Designing a minibinder for a Macrostomum lignano translation initiation factor 5A-like protein

A surface that combines a helix, the edge of a β-strand and an aspartate-rich loop poses a mixed chemical problem. Its nonpolar side chains gain from being buried, whereas its charges and backbone groups give up water at a cost. The target here, a translation initiation factor 5A-like N-terminal domain-containing protein from Macrostomum lignano, presents such a surface. All the structures and binding outcomes described are computed predictions, and none has been measured.

Target sequence: MASSRRSKAVHSEIKMETAADSADEGLRYDNVRCSELRVKGFVLIGGRPCKIVEMSSSKTGKHGSCKIHLVAIDVFTGKKRVTANTSSDVVQVPLVEKRECQLVRIVMNNDDDSRDPGQLLVAEKSGSTATVGLCPDKAAQLLEATRHCIRDDNEYPVIVTVMSAMGEEAAVAVRRARERGK

Starting binder sequence: MSPEEMLRELEAAGVSPENIRLFRRYIEKAREGRIDREFLESLYEFILALARRGREGGSFVWIAFQ

A model of the two together, with the target as the first chain:
Amino acid sequence: MASSRRSKAVHSEIKMETAADSADEGLRYDNVRCSELRVKGFVLIGGRPCKIVEMSSSKTGKHGSCKIHLVAIDVFTGKKRVTANTSSDVVQVPLVEKRECQLVRIVMNNDDDSRDPGQLLVAEKSGSTATVGLCPDKAAQLLEATRHCIRDDNEYPVIVTVMSAMGEEAAVAVRRARERGK
Amino acid sequence: MSPEEMLRELEAAGVSPENIRLFRRYIEKAREGRIDREFLESLYEFILALARRGREGGSFVWIAFQ
Repeated sequence: MASSRRSKAVHSEIKMETAADSADEGLRYDNVRCSELRVKGFVLIGGRPCKIVEMSSSKTGKHGSCKIHLVAIDVFTGKKRVTANTSSDVVQVPLVEKRECQLVRIVMNNDDDSRDPGQLLVAEKSGSTATVGLCPDKAAQLLEATRHCIRDDNEYPVIVTVMSAMGEEAAVAVRRARERGK
Repeated sequence: MSPEEMLRELEAAGVSPENIRLFRRYIEKAREGRIDREFLESLYEFILALARRGREGGSFVWIAFQ
């Protein structure tokens, strides 16, 4: 599913431009004013794509401007990040895309020193395969969801939602197909 | 349930030797704080459910990475 759809052509003329170099297509983002952010939206904090889970504002006291406090969760690491900006500050909103793939195999990590719990081998709609990671903070949840998807013996495929942003991707959801092809 | 009890349950359920070795390594990762206990528990339940239904192996494989 190509969610680049929000790039729909408004004024993207102000785009500016996802200002990553044109040679770096995986680093796409828009510049927006902090006042335009909303809970459940995305923002870059320290270059990391994060999903906003909490917003609050306060007066700065002297200037009438508004200070916006964000609490967000790194989409790929699950790490909590907090930041504060004025409402007029420009921040970056990453292009976040999702696609559905079919689960082929669950692969556990053989590196004893790694904190990565494991990976999923998935089949793309093209027929090729890809390997995507399990975010540490979602890994247990995804395994549990997968277990529930396969508990019945109807042999329907397991569908994995893969999220991509800023050159990274990971599995973020698992469901059972409603039909053998879907 | 202790990790050792989990391992005995997996062995009793007929889990393959390869997946038993994998689970032992994950027990050590959890003891060292590299993965959380919740993941270890979810992995245990997942493997056990597959084994009890005769499906262990089809959906659960590891790839060695050097």

The binder has 66 residues, and every residue numbered above 100 belongs to the target. Each variant is made from, and compared with, the parent sequence, meaning the best design so far.

1. G33Y puts an aromatic ring on a binder loop glycine whose backbone hydrogen-bonds to target Arg115. By the model, the variant is far less likely to bind, and it is discarded. It has no reliable placement on the target, so its contacts cannot be read. Glycine allows backbone angles that other residues resist, and this loop may need that freedom.

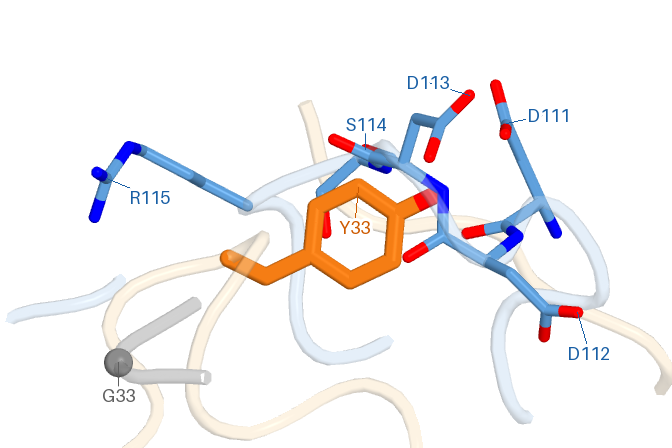
G33Y overlaid on the parent's pose near target Asp112, Asp113 and Arg115, with the old residue gray, the new side chain orange and the target's residues blue. The close-ups each come from a single predicted structure, whose polar contacts are dashed; the text counts only contacts that most of the models share.

2. L50N and F60N replace two nonpolar side chains with amides. Leu50, in the binder's third helix, rests on target Ile150, while Phe60, in the following loop, grazes Ile106. The model finds binding far less likely and settles on no clear complex. Asparagine is probably a poor partner for these isoleucines, though the effects of the two mutations cannot be separated. Neither is kept.

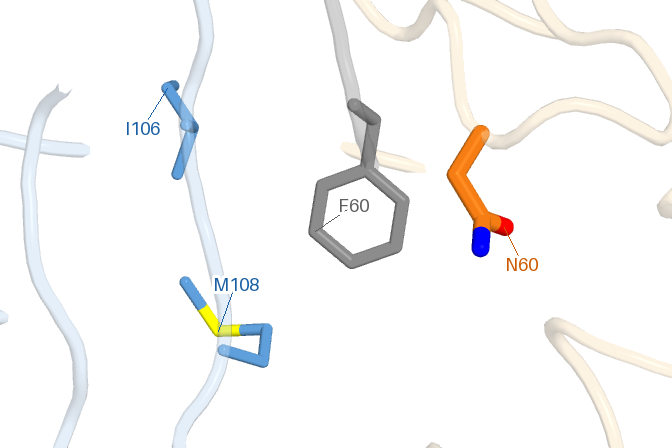
F60N overlaid on the parent's pose, beside target Ile106 and Met108.

3. K29N shortens a lysine in the binder's second helix that hydrogen-bonds to the backbone of target Asn109 and Asp111 and lies against Asp112. Predicted binding becomes far less likely, so lysine stays. No dependable geometry emerges, but asparagine plausibly lacks the reach and positive charge that suit this acidic loop.

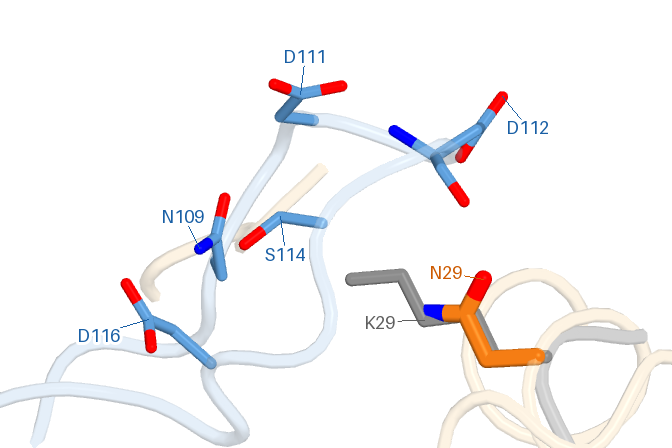
K29N overlaid on the parent's pose, near target Asn109, Asp111 and Asp112.

4. F46W enlarges a ring in the third helix that contacts target Ile106, Leu143, Thr146, Arg147 and Ile150. This variant is far less likely to bind in the model and is set aside. Its position on the target is uncertain. The indole may be too bulky for the space between the binder's helix and the target's.

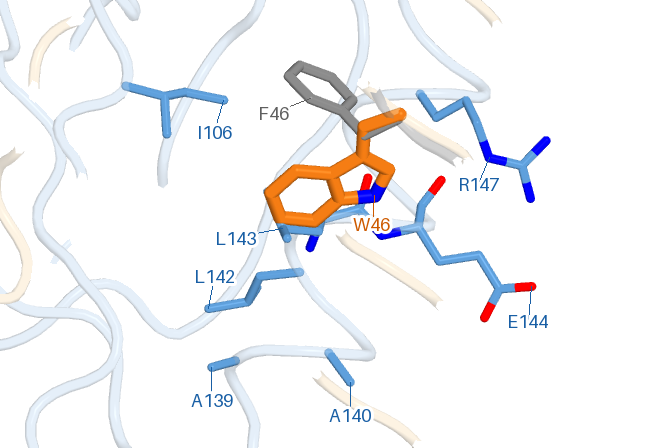
F46W overlaid on the parent's pose, among target Ile106, Leu143 and Arg147.

5. R34F is paired with S42T. The binder's loop residue Arg34 forms a salt bridge with target Asp113 and a hydrogen bond to the Asp112 backbone, and Ser42, in the third helix, sits against Ala140 and Leu143. The model rates the pair far less likely to bind, and both are dropped. Phe34 now leans on Arg115 and Thr42 on Leu143 and Glu144, while binder Lys29 and Gly33 also lose contacts with the target loop. Removing a positive charge beside the aspartates is a likely cause, although threonine may contribute.

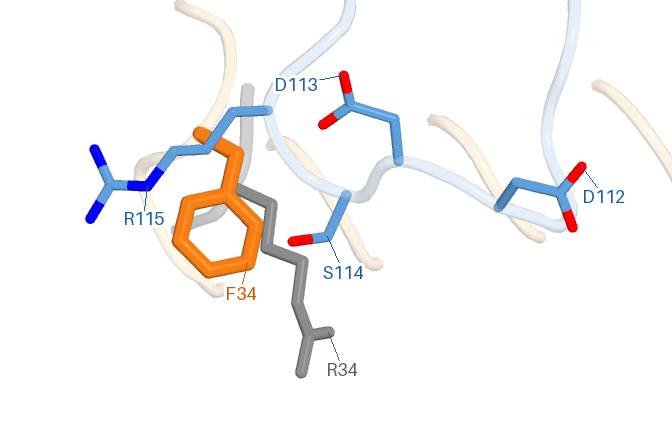
R34F beside target Asp112, Asp113, Ser114 and Arg115.

6. F46V and R55A trim the broadly packed Phe46 and a binder loop arginine that only brushes target Ile150, Asp152 and Glu155. Binding is less likely by the model, and the parent sequence stands. Val46 keeps Leu143 and Arg147 but loses Ile106, Thr146 and Ile150, and Ala55 makes no lasting contact. Binder Ala49 picks up Ile150, while Gly33 loses its bond to Arg115. Short, β-branched valine may suit this helical position poorly, but R55A could share the blame.

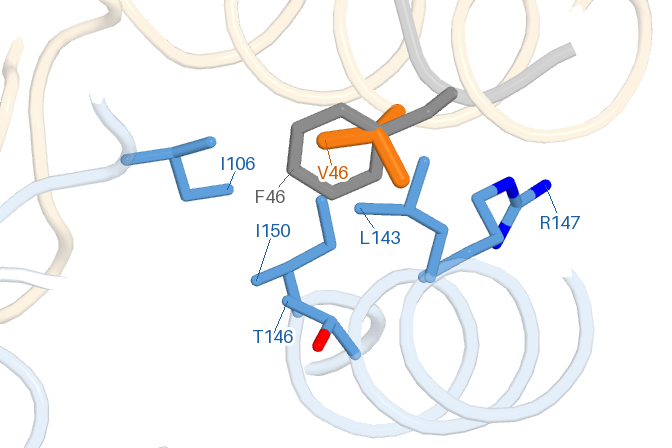
F46V with target Ile106, Leu143, Thr146, Arg147 and Ile150.

7. L43Y and V61T each introduce a hydroxyl group. Leu43, in the third helix, nestles against target Met108 and Leu143, and the loop residue Val61 skims Arg105 and Ile106. The prediction makes this variant far less likely to bind, with no well-defined complex, and it is rejected. Tyrosine may crowd a nonpolar contact and bury an unpaired hydroxyl, though it is not tested alone.

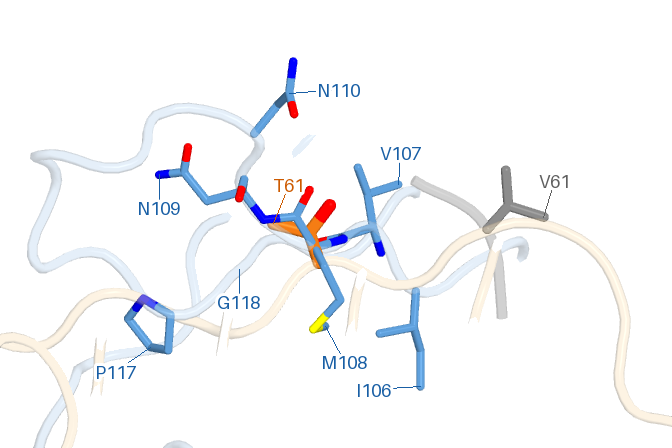
V61T overlaid on the parent's pose, near target Ile106, Val107 and Met108.

8. A49V and F60V place valine at a third-helix position that touches target Arg147 and at the loop position that grazes Ile106. The result is less likely to bind, by the model, and is not carried forward. Val49 reaches Ile150 as well as Arg147, whereas Val60 has no consistent partner. These small changes in contact do not clearly explain the decline.

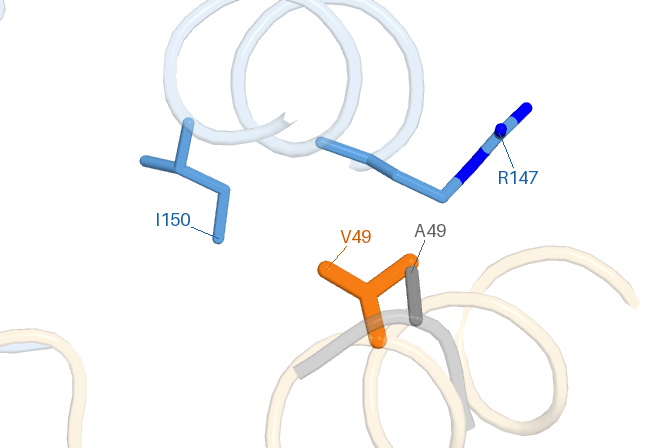
A49V beside target Arg147 and Ile150.

9. G58W and V61Y add large rings to the binder loop after the third helix, where Gly58 has no regular contact with the target and Val61 lightly touches Arg105 and Ile106. Modelled binding is far less likely, and neither mutation is retained. The variant cannot be placed with confidence. The added bulk or the loss of glycine may restrict the loop's shape.

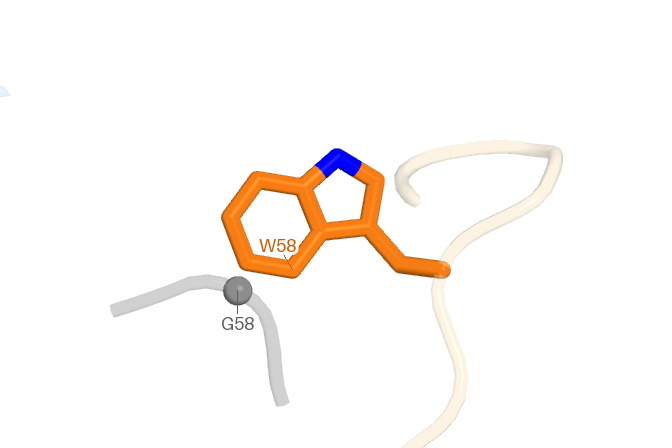
G58W overlaid on the parent's pose, with no target residue close enough to draw.

10. K29Y and R53L remove two positive charges from the binder. Lys29 bonds to the backbone of target Asn109 and Asp111. Arg53, in the third helix, bonds to the backbone of Arg151 and Asp152 and forms a salt bridge with Asp153. The model judges the variant less likely to bind, so both original residues remain. Tyr29 and Leu53 make only glancing contacts, and binder Gly33 and Arg34 lose interactions too. The loss of polar links at both ends of the site probably accounts for the result.

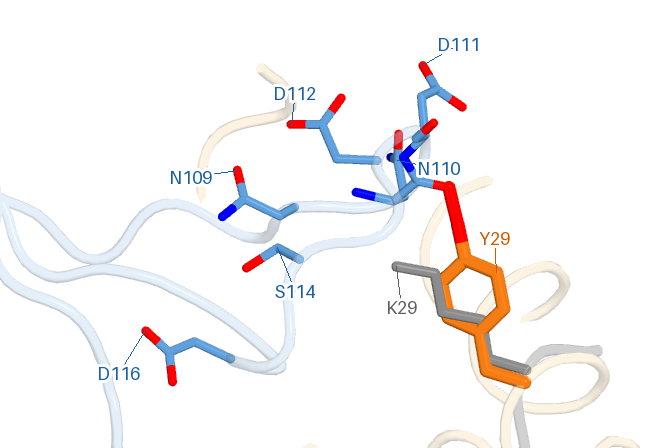
K29Y near target Asn109, Asn110, Asp111 and Asp112.

11. L22R introduces a charge in the second helix, where leucine lies against target Met108. By the model, this makes the design less likely to bind, and it is not adopted. Arg22 leaves Met108 and scarcely reaches Asn110, while binder Lys29 and Arg34 lose packing against the acidic loop. The binder's tail gains contacts with Met108, including backbone hydrogen bonds from Ala64 and Gln66, but these apparently do not compensate. Position 22 seems to prefer a nonpolar side chain.

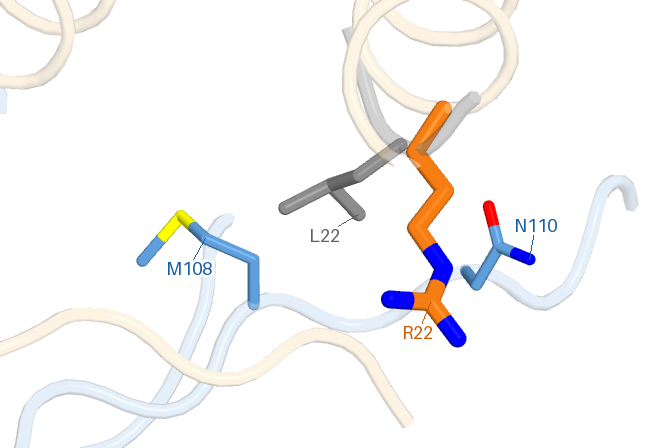
L22R beside target Met108 and Asn110.

12. S59N and V61G alter two binder loop residues at the fringe of the interface, where Ser59 brushes target Arg105 and Val61 brushes Arg105 and Ile106. The variant is more likely to bind, by the model, and becomes the parent sequence. Asn59 has no persistent contact and Gly61 only grazes Arg105. Farther along, however, binder Ala64 and Gln66 form backbone hydrogen bonds with target Met108. Binder Arg34 also gains contact with Arg115, while Arg25 loses a hydrogen bond to Asn110. A more pliable loop may help the tail pair with the target strand, though neither mutation can be credited alone.

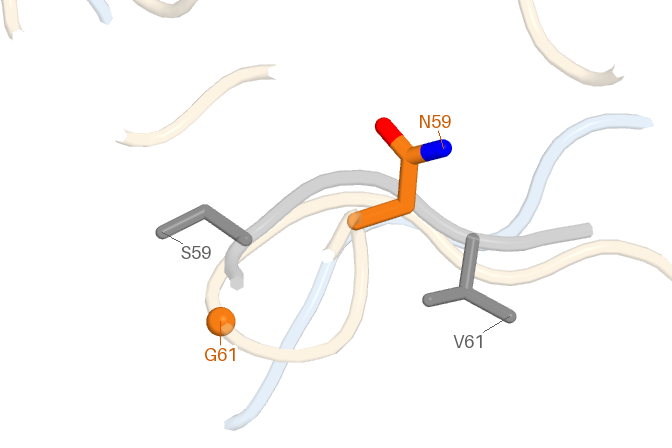
V61G and S59N, with the earlier binder overlaid on the variant's pose and no target residue close enough to draw.

13. F46L substitutes an aliphatic side chain for the ring that contacts target Ile106, Leu143, Thr146, Arg147 and Ile150. The model finds the variant more likely to bind, and Leu46 joins the parent sequence. Leucine itself retains only Arg147, but binder Leu50 now rests on Ile150 and Arg25 regains its hold on Asn110. Leucine favors a helix more than valine does and is smaller than the aromatic residues, so it may let its neighbors seat better. A residue's own contacts are an incomplete guide to its value.

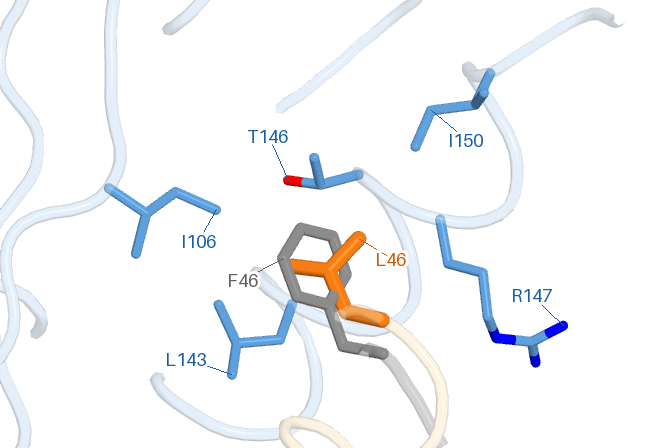
F46L with target Ile106, Leu143, Thr146, Arg147 and Ile150.

14. L22F and R53Q change the leucine on target Met108 and the arginine that, in the present parent, lies on Ile150 and forms a salt bridge with Asp152. Predicted binding is about as likely as before, and the parent sequence is unchanged. Phe22 contacts Asn110, and Gln53 touches Arg151 and bonds to its backbone. Binder Arg55 and Gln66 gain hydrogen bonds, Phe65 moves from Asn110 to Met108, and Trp62 loses Val158. The gains and losses may simply cancel.

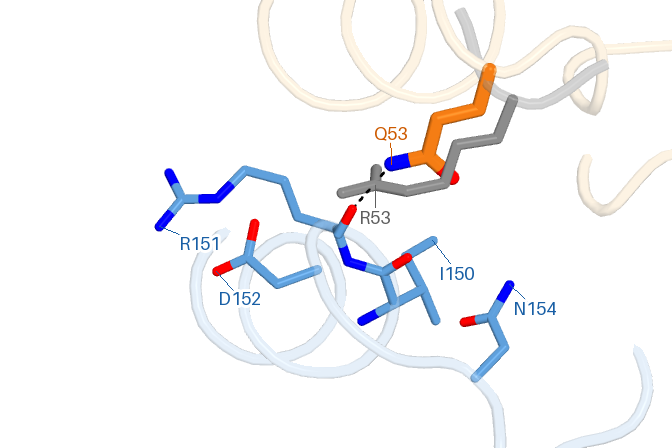
R53Q near target Ile150, Arg151, Asp152 and Asn154.

15. K29E reverses the charge of the lysine that bonds to the backbone of target Asn109 and Asp111, and L46Y puts a phenol in place of the leucine on Arg147. Together they leave the design far less likely to bind in the model, and both are abandoned. No trustworthy complex is predicted. Glutamate should be repelled by the acidic loop, and tyrosine may be too large, as tryptophan seems to be. Either could suffice.

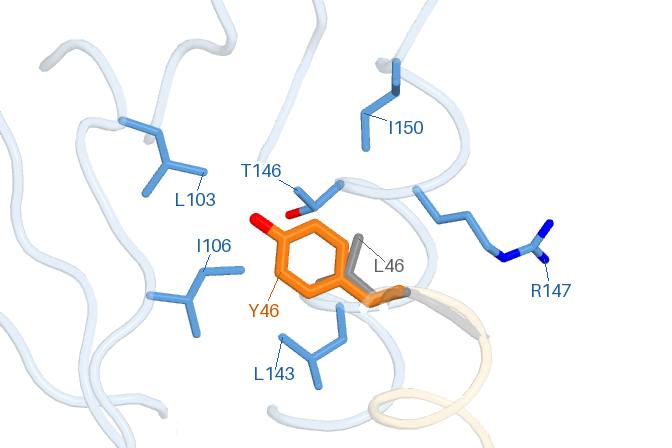
L46Y overlaid on the parent's pose, among target Ile106, Leu143, Arg147 and Ile150.

16. L22M and F65Y modify the leucine on target Met108 and a phenylalanine in the binder's terminal strand that touches Asn110. Binding becomes more likely by the model, and both mutations enter the parent sequence. Met22 keeps Met108, while Tyr65 spans Met108, Asn109 and Asn110. Binder Phe39 gains contact with Met108, and Arg53 trades packing on Ile150 for a bond to its backbone, although Arg25 and Trp62 each lose some packing. Fuller enclosure of Met108 is a plausible explanation, with the share of each mutation unknown.

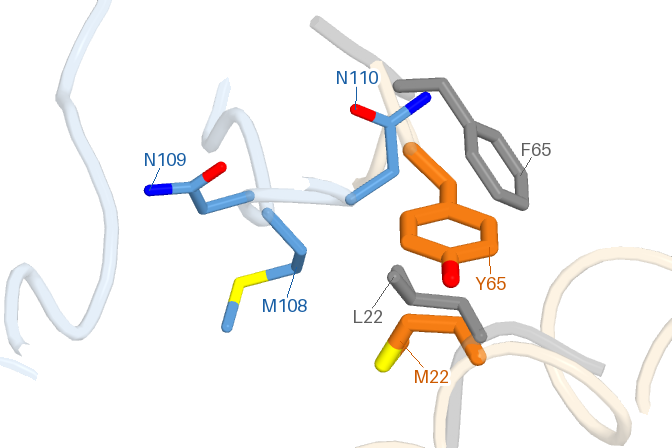
F65Y and L22M around target Met108, Asn109 and Asn110.

17. F39M and E45L both fall in the third helix. Phe39 sits among target Met108, Pro117, Leu134, Ala139, Ala140 and Leu143, and Glu45 lies against Arg147. The model makes this variant far less likely to bind and gives it no firm placement, so it is discarded. Methionine may fill the nonpolar pocket less well than a rigid ring, and leucine removes a negative charge beside the arginine.

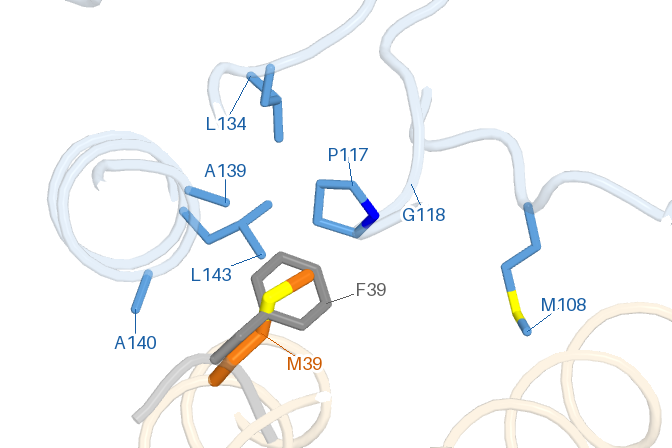
F39M among target Met108, Pro117, Leu134, Ala139, Ala140 and Leu143.

18. Y26R and Y65M replace two binder tyrosines. Tyr26, in the second helix, presses on target Met108 and Pro117 and hydrogen-bonds to the backbone of Asn109 and Pro117, while Tyr65 covers Met108 through Asn110. The variant is less likely to bind, by the model, and both tyrosines stay. The binder shifts on the target, with Arg26 keeping only Met108 and Met65 finding no stable partner. Binder Arg25 loses its salt bridge to Asp112, and Lys29 moves from Asn109 toward Asp113 and Ser114. One or both rings probably help fix the binder's position.

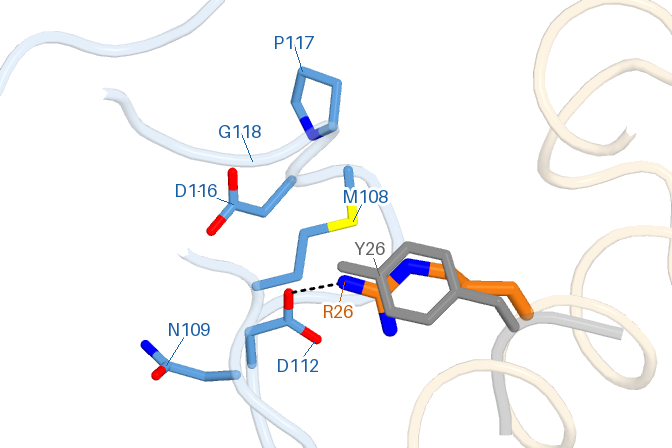
Y26R near target Met108, Asn109, Asp112 and Pro117.

The best design overall is variant 16, which carries L22M, F46L, S59N, V61G and F65Y. By the model it is far more likely to bind than the starting design, and its interface is predicted with confidence.

Final binder sequence: MSPEEMLRELEAAGVSPENIRMFRRYIEKAREGRIDREFLESLYELILALARRGREGGNFGWIAYQ

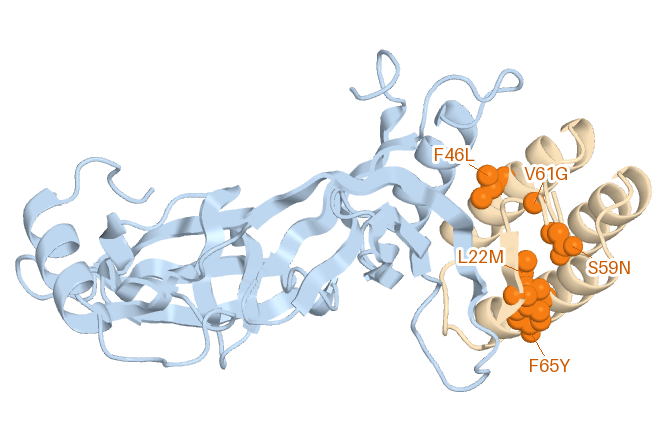
The whole final complex, with the target pale blue, the binder pale orange and the side chains that differ from the start shown as orange spheres.

The predictions favor a binder that surrounds target Met108 and the neighboring Pro117 and Leu143 with nonpolar and aromatic side chains. Binder Met22, Tyr26, Phe39, Leu43 and Tyr65 provide this cover, and Tyr26 adds hydrogen bonds to the target backbone. Along the target helix, they favor leucine at binder position 46, with Ala49 and Leu50 beside Arg147 and Ile150. Long, positively charged side chains suit the edges: binder Arg25, Lys29 and Arg34 at the acidic loop, and Arg53 at Asp152. Of these, only Lys29 is tested by a single mutation. The favored design also has Asn59 and Gly61 in the loop leading to its tail, where Trp62, Ala64 and Gln66 pair backbone to backbone with the target from Ile106 to Asn110.

The predictions argue against tyrosine in place of binder Gly33, arginine at position 22, tryptophan at position 46 and a short neutral residue at position 29. With less certainty, because the mutations come in pairs, they also disfavor polar groups at positions 43 and 50, bulky rings at 58 and 61, and the loss of Tyr26, Arg34 or Phe39.